# Editing a nanobody against a BrnT family toxin

Target, a BrnT family toxin from Bradymonadales: MDTGYIWDERKYLMVQEKHGVTFAEVVDVMESEVSMYFEDPQGNPGRDMCVGPTKEGRMLQVIISDEDLPLYRIVTAFPASKEWQDEFKH

Starting nanobody: QVQLQESGGGLVQAGGSLRLSCAASGTISSIYRMGWYRQAPGKEREFVATITSSGRPSYADSVKGRFTISRDNAKNTVYLQMNSLKPEDTAVYYCAVRGSRGPRGLYWGQGTQVTVSS

Predicted complex (target, then binder):
């Protein structure tokens, strides 16, 4: 049984329209060897943030929840801010 | 490369208490989030509780008020205090940890059995 990713369809469509971020890009980031994990900057205790590159080098912030494991829940995603790109490099 | 060792499972009467522990060891340089999941026979693994490195917990609705998660960062160990246990809490309990780097960043233990008799 493969590990799967899930993303609420309405939220995904909003993210895709607003930011042009695809599900495939988010999976790239989640599976990247170089991705880093941080506490959710909004302070939600059930969420974490992944910062990392897609295969084409686009830096994303991906908000995740471990509450649906073994399915990996994507909450939202967007292009990484300068601040978080700087944190990634540290 | 991360090894997780759960302990503290066992058989207990309904209404009783157990305390689970899970120690992480290996090459992980930091452990960001630690948590507990459980799997009853014939069911999918489900969320129980998580705790961040700063000590912020989150719980499944079914265990709120009965279970308490805590951690000792110096020992890379997470605990689950389970009070007011019910037969429906019977499951294999797994710990999981999220390191600060790498694909998905998540590592799983082998599990410990908790059995609650009526």

The site spans the target's Met30 to Asp48 and Ile64 to Tyr72, plus its N-terminus. It offers acidic side chains (Glu31, Glu39, Asp48, Asp66, Glu67), hydrophobic surfaces (Met30, Tyr37, Leu69, Tyr72) and a strand edge that pairs with the binder's CDR3 backbone.

All structures and binding effects here are computed, not measured. Each step edits the parent sequence, the best design up to that point. Numbering is sequential along each chain and follows no antibody scheme.

## Step 1: R56S+P57M

The R56S+P57M variant shows essentially unchanged predicted binding. In CDR2, Arg56 hydrogen-bonds to the target's Gly43 backbone and rests against Pro45. Serine keeps only the Pro45 contact, which methionine at 57 merely grazes, as proline did. The Gly43 bond appears dispensable here.

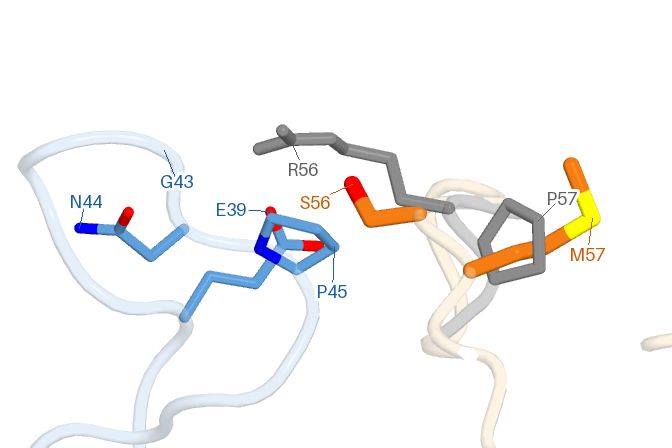
R56S+P57M near the target's Gly43 and Pro45, with old side chains gray, new ones orange and target residues blue. Throughout, dashed lines are the polar contacts of just the one model drawn; only those that persist from model to model count as bonds in the text.

## Step 2: P103S

Adding P103S should make binding weaker. Pro103, in CDR3, lies against the target's Glu31, Ser32 and Glu33, whereas serine finds no lasting partner. The binder's Arg33 and framework Tyr37 also lose packing, suggesting a looser fit beyond the edited position.

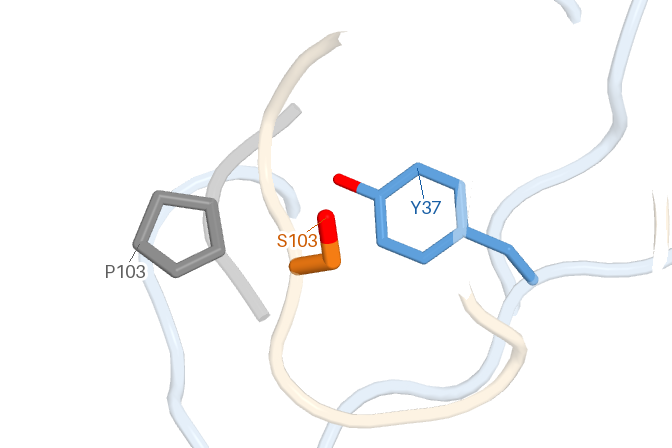
P103S near the target's Tyr37, with the old binder superimposed on the new pose.

## Step 3: Y32L+R98S

If Y32L+R98S is introduced, the predicted verdict is impairment. CDR1's Tyr32 touches the target's Phe38, Glu39 and Asp48, while CDR3's Arg98 forms salt bridges with Asp48 and Asp66. The variant cannot be placed reliably. Losing positive charge beside those aspartates is a plausible cause, though neither edit is isolated.

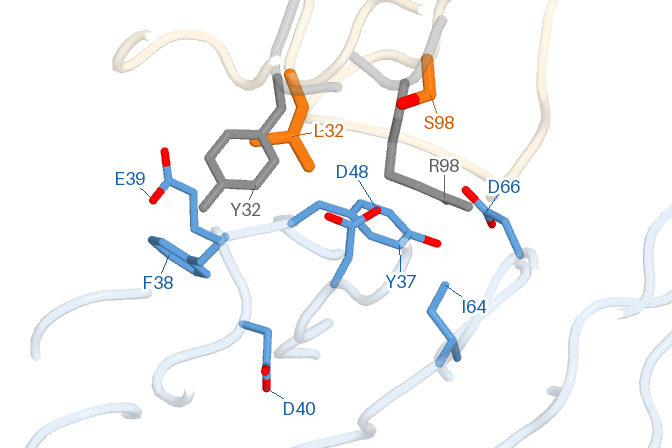
Y32L+R98S near the target's Phe38, Asp48 and Asp66.

## Step 4: Y32G+G102L

Our model estimates that Y32G+G102L diminishes binding. Glycine at 32 only brushes the target's Glu39, and leucine at 102 loses the backbone hydrogen bond that Gly102 makes with the target's Ser35. The pose shifts, and the binder's Pro103 leaves Glu31 and Ser32. Disturbed strand pairing may contribute.

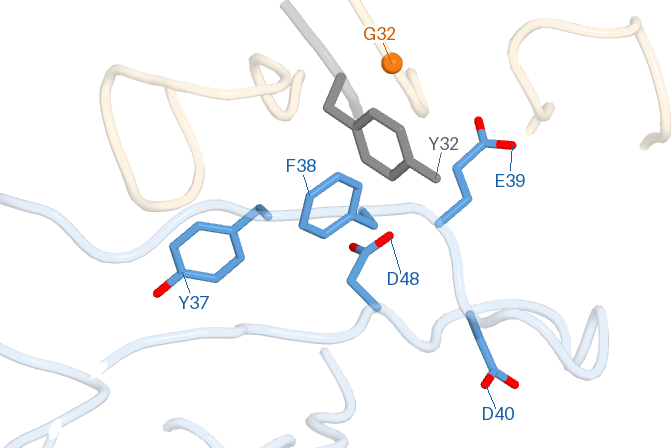
Y32G near the target's Phe38, Glu39 and Asp48.

## Step 5: R33Y+L106N

Predicted affinity after R33Y+L106N: greatly reduced. CDR1's Arg33 forms a salt bridge with the target's Asp48 and hydrogen-bonds to the Pro45 and Arg47 backbone. CDR3's Leu106 sits against the target's Leu69 and Tyr72. The edits remove a charge and a hydrophobic side chain together, and no dependable pose emerges.

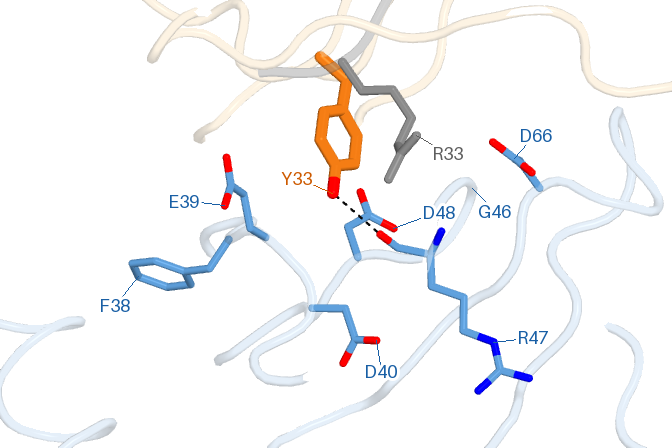
R33Y near the target's Arg47, Asp48 and Asp66.

## Step 6: R33Y

It seems that R33Y alone is strongly unfavorable to predicted binding. Placement is again uncertain, so this edit suffices for a large loss without L106N. Neutral tyrosine probably cannot replace a guanidinium group that both pairs with the target's Asp48 and donates hydrogen bonds to nearby backbone.

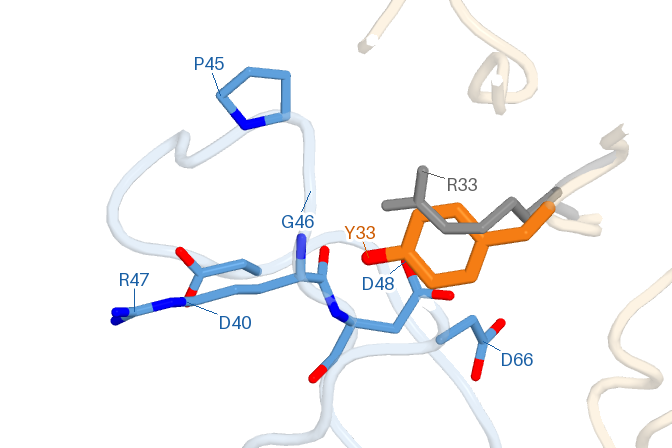
R33Y superimposed on the parent's pose, near the target's Pro45, Arg47 and Asp48.

## Step 7: R104Y

The R104Y variant shows reduced predicted binding. CDR3's Arg104 touches the target's Tyr5 and Tyr72 and forms a salt bridge with Glu31. Tyrosine keeps the backbone bonds to Met30 and Tyr37 and trades the salt bridge for packing against Met30, Tyr37 and Ile64 and a hydrogen bond to Asp48. The binder's Leu106 loses the target's Leu69. The ring may be too bulky, although the contacts leave the cause open.

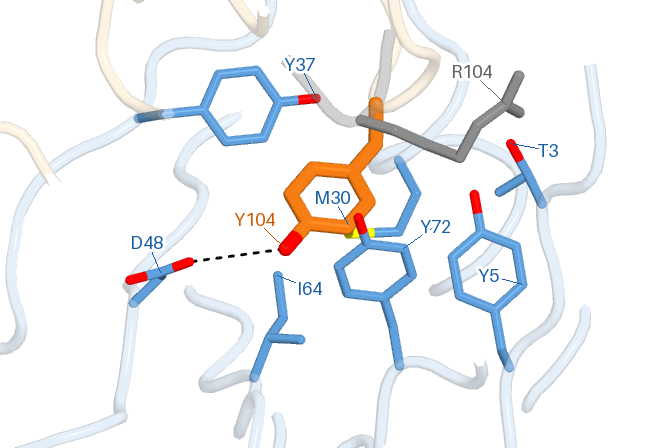
R104Y among the target's Met30, Tyr37, Ile64 and Tyr72.

## Step 8: R33H+G105T

Adding R33H+G105T should make binding much weaker. Histidine is shorter than arginine and mostly uncharged, a poor substitute beside the target's Asp48. CDR3's Gly105 has only marginal contact with the target's Tyr37. The variant's pose is unresolved; the result fits a need for Arg33, but threonine may contribute.

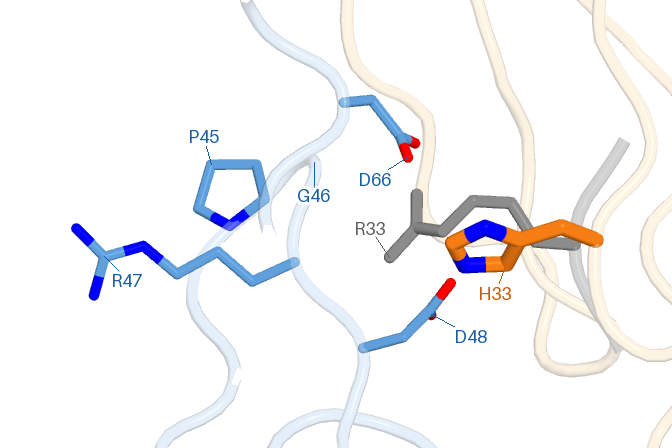
R33H near the target's Pro45, Arg47 and Asp48.

## Step 9: Y32E+R33W

If Y32E+R33W is introduced, the predicted verdict is severe impairment. No trustworthy pose is found. The pair removes Arg33's positive charge and adds a negative one where Tyr32 meets the target's Glu39 and Asp48, probably making CDR1 a poor electrostatic match.

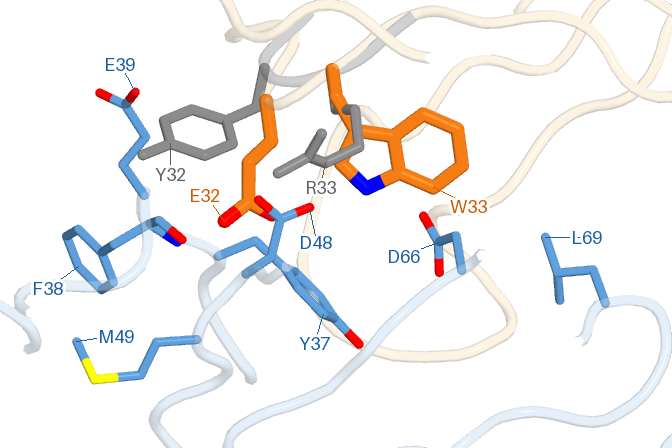
Y32E+R33W superimposed on the parent's pose, near the target's Glu39, Asp48 and Asp66.

## Step 10: R98F+G102Y

Our model estimates that R98F+G102Y diminishes binding. Phenylalanine cannot form Arg98's salt bridges with the target's Asp48 and Asp66, and tyrosine adds bulk where Gly102 pairs with the target's Ser35. With the pose uncertain, either could be responsible.

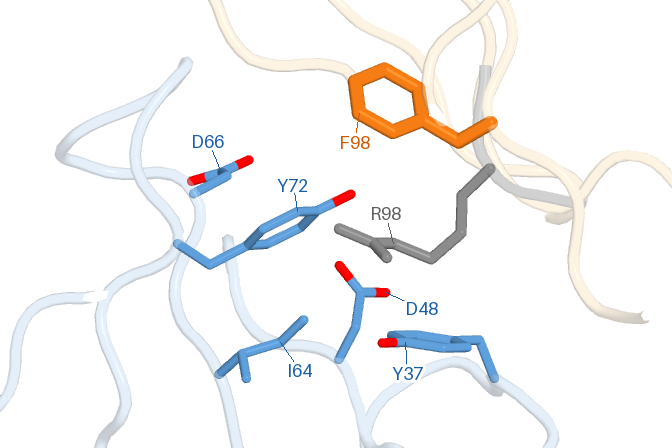
R98F near the target's Tyr37, Asp48 and Asp66.

## Step 11: R104V

Predicted affinity after R104V: improved. Valine gives up the salt bridge with the target's Glu31 but keeps both backbone bonds and nestles among Tyr5, Met30, Tyr37 and Tyr72. Leu106 loses the target's Leu69, as it does with Tyr104, so that loss does not distinguish the outcomes. A compact hydrophobic side chain seems to suit this pocket better than arginine or tyrosine. R104V enters the parent sequence.

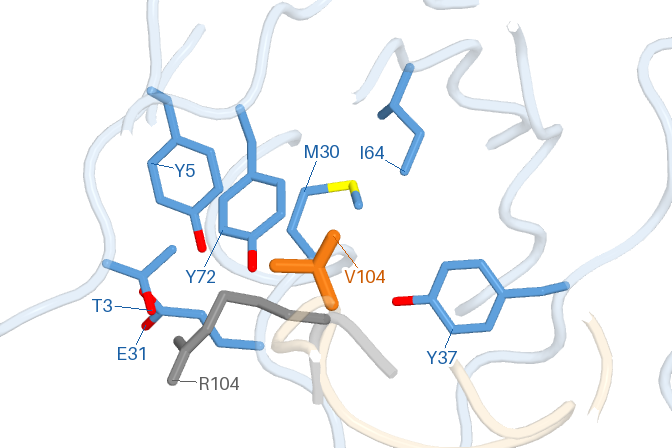
R104V among the target's Tyr5, Met30, Tyr37 and Tyr72.

## Step 12: G105Y+L106F

It seems that G105Y+L106F is favorable to predicted binding. Where glycine only skims the target's Tyr72, Tyr105 contacts Thr3, Glu31 and Tyr72 and hydrogen-bonds to Tyr5 and Glu31. Phe106 keeps leucine's backbone bond to Tyr72 and adds contact with Asp66 and Leu69. The binder's Arg33 gains a salt bridge with Asp66, while its Thr52 loses a bond to Glu39. The rings plausibly cover underused surface, but their shares are unknown. Both join the parent sequence.

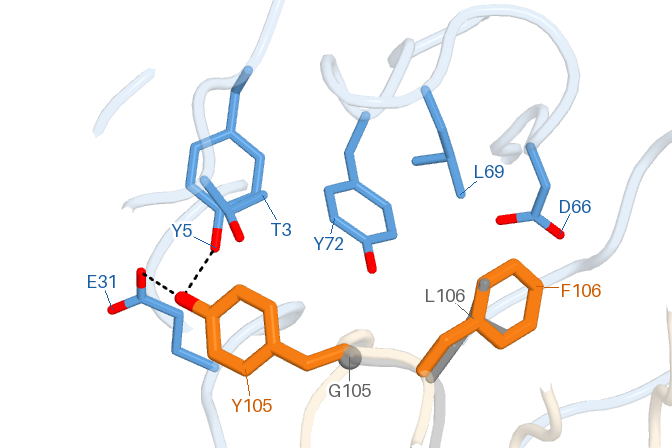
G105Y+L106F near the target's Tyr5, Glu31, Leu69 and Tyr72.

## Step 13: Y32V

The Y32V variant shows about the same predicted binding. Valine still touches the target's Tyr37 and Phe38 but loses tyrosine's contacts with Glu39 and Asp48. CDR2's Thr52, Ser53 and Ser54 engage Glu39, while Arg56 loses its salt bridge to it. These exchanges may cancel, and the parent sequence stands.

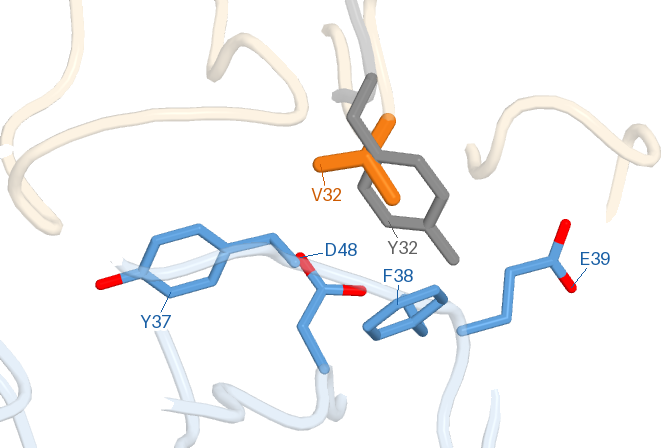
Y32V near the target's Tyr37, Phe38 and Glu39.

## Step 14: P57A+V104R

Adding P57A+V104R should make binding much weaker. Ala57 loses proline's faint contact with the target's Pro45. Arg104 holds none of valine's contacts with Met30, Tyr37 and Tyr72, and the binder's neighboring Gly102, Pro103 and Tyr105 lose interactions too. This points toward position 104, where arginine may fit poorly beside the new rings, but it is not tested alone.

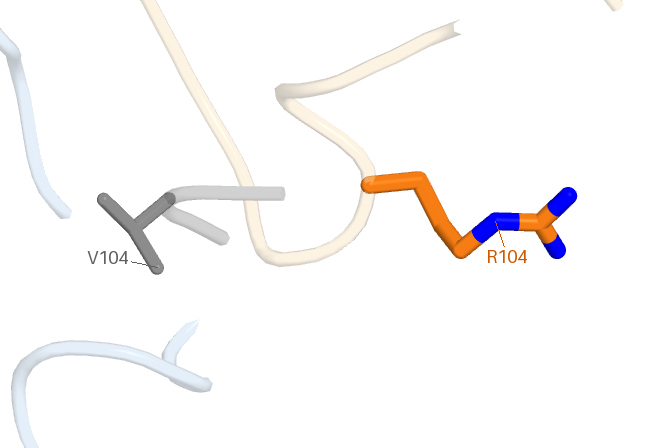
V104R with the old binder superimposed on the new pose, and no target residue near enough to draw.

## Step 15: P103T+Y105N

If P103T+Y105N is introduced, the predicted verdict is little change. Threonine retains proline's contacts with the target's Glu31 and Glu33. Asparagine replaces Tyr105's broad network with a hydrogen bond to the target's Thr3, while Val104 gains Tyr5 and Phe106 gains packing against Tyr72. Neighbors may compensate for the missing ring. Neither edit is kept.

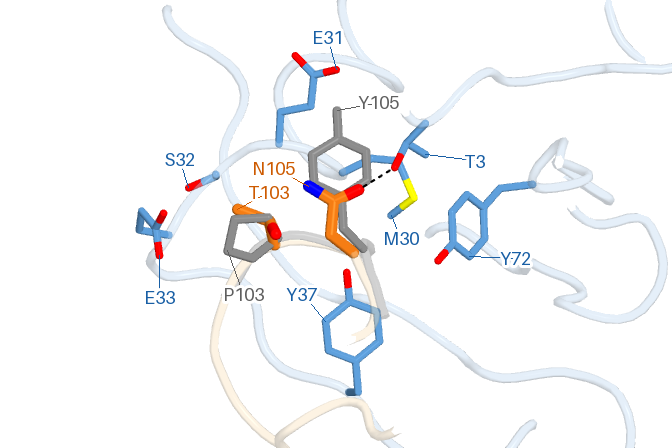
P103T+Y105N near the target's Thr3, Glu31 and Glu33.

## Step 16: P103A

Our model estimates that P103A leaves binding about the same, so proline stays. Alanine loses the target's Glu33 but still touches Glu31, and its backbone, which unlike proline's has an NH, hydrogen-bonds with the target's Ser32. Proline is thus replaceable in this parent; serine's earlier loss may reflect its polarity or the different loop around it.

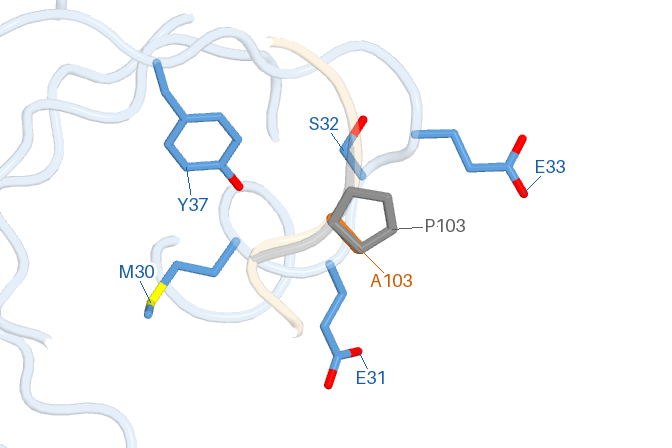
P103A beside the target's Glu31, Ser32 and Glu33.

## Step 17: G99N+P103Y

Predicted affinity after G99N+P103Y: greatly reduced. In CDR3, Asn99 only grazes the target's Tyr37, as glycine did, and Tyr103 keeps proline's partners, Glu31 to Glu33. The binder's Gly102 loses a bond to the target's Tyr37, while Thr52 and Ser54 gain bonds to Glu39. These contacts do not explain so large a drop.

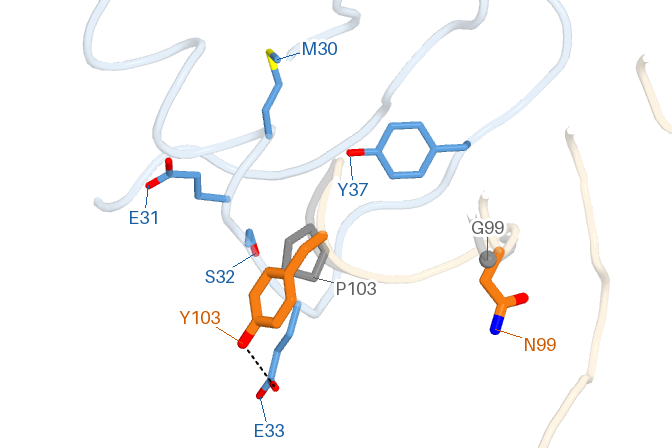
G99N+P103Y near the target's Glu31, Glu33 and Tyr37.

## Step 18: Y32S+P57A

It seems that Y32S+P57A is favorable to predicted binding. Serine gives up tyrosine's contacts with the target's Phe38, Glu39 and Asp48 and only brushes Tyr37. Ala57, like proline, scarcely reaches the target's Pro45. The binder's Thr52 and Ser54 now hydrogen-bond to Glu39, perhaps helped by the vacated space. Similar bonds appear in steps 13 and 17 without a net benefit, so they cannot be the whole explanation. Both edits are kept.

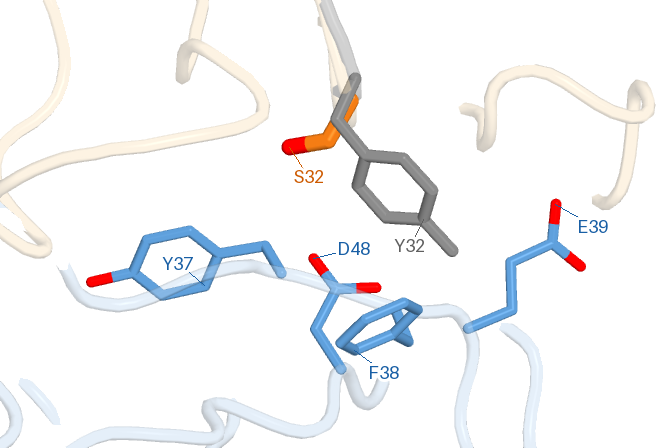
Y32S near the target's Tyr37, Phe38 and Glu39.

## The resulting design

The best design carries Y32S+P57A+R104V+G105Y+L106F. It has a confidently modelled interface and is predicted to bind far better than the starting nanobody.

Final sequence: QVQLQESGGGLVQAGGSLRLSCAASGTISSISRMGWYRQAPGKEREFVATITSSGRASYADSVKGRFTISRDNAKNTVYLQMNSLKPEDTAVYYCAVRGSRGPVYFYWGQGTQVTVSS

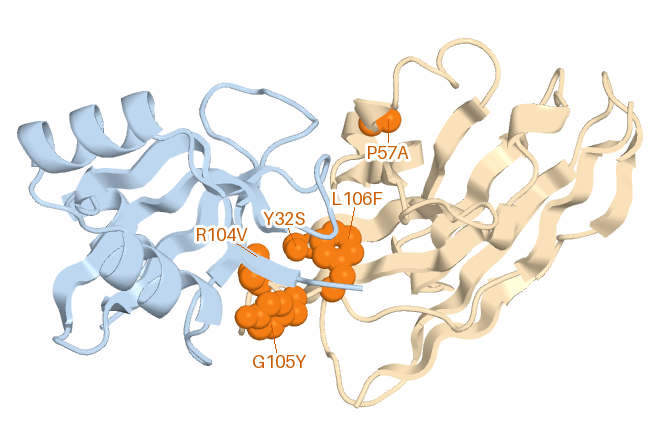
The final complex, with the target pale blue, the binder pale orange and side chains that differ from the start as orange spheres.

## What this target wants

The predictions favor arginines at binder positions 33 and 98, facing the target's Asp48 and Asp66. The evidence is strongest for Arg33, since Arg98 is only changed in pairs.

They also favor a CDR3 whose backbone at 100, 102 and 104 pairs with the target's Tyr37, Ser35 and Met30. Position 104 suits compact, hydrophobic valine. Tyr105 and Phe106 help as a pair, reaching the target's Glu31, Leu69 and Tyr72, though Tyr105 appears replaceable. Position 103 accepts proline or alanine in the later parent.

Position 32 needs no aromatic ring: serine there, together with Ala57, accompanies polar contacts from CDR2's Thr52, Ser54 and Arg56 to the target's Glu39. The binder's framework Tyr37, Phe47 and Trp108 meet the target's Asp66 to Leu69 stretch but remain untested.

The predictions disfavor replacing either anchoring arginine, tyrosine or arginine at 104, and serine at 103 in the starting loop. Enlarging Gly99 or Gly102, or placing tyrosine at 103, also accompanies predicted losses, though only in paired edits.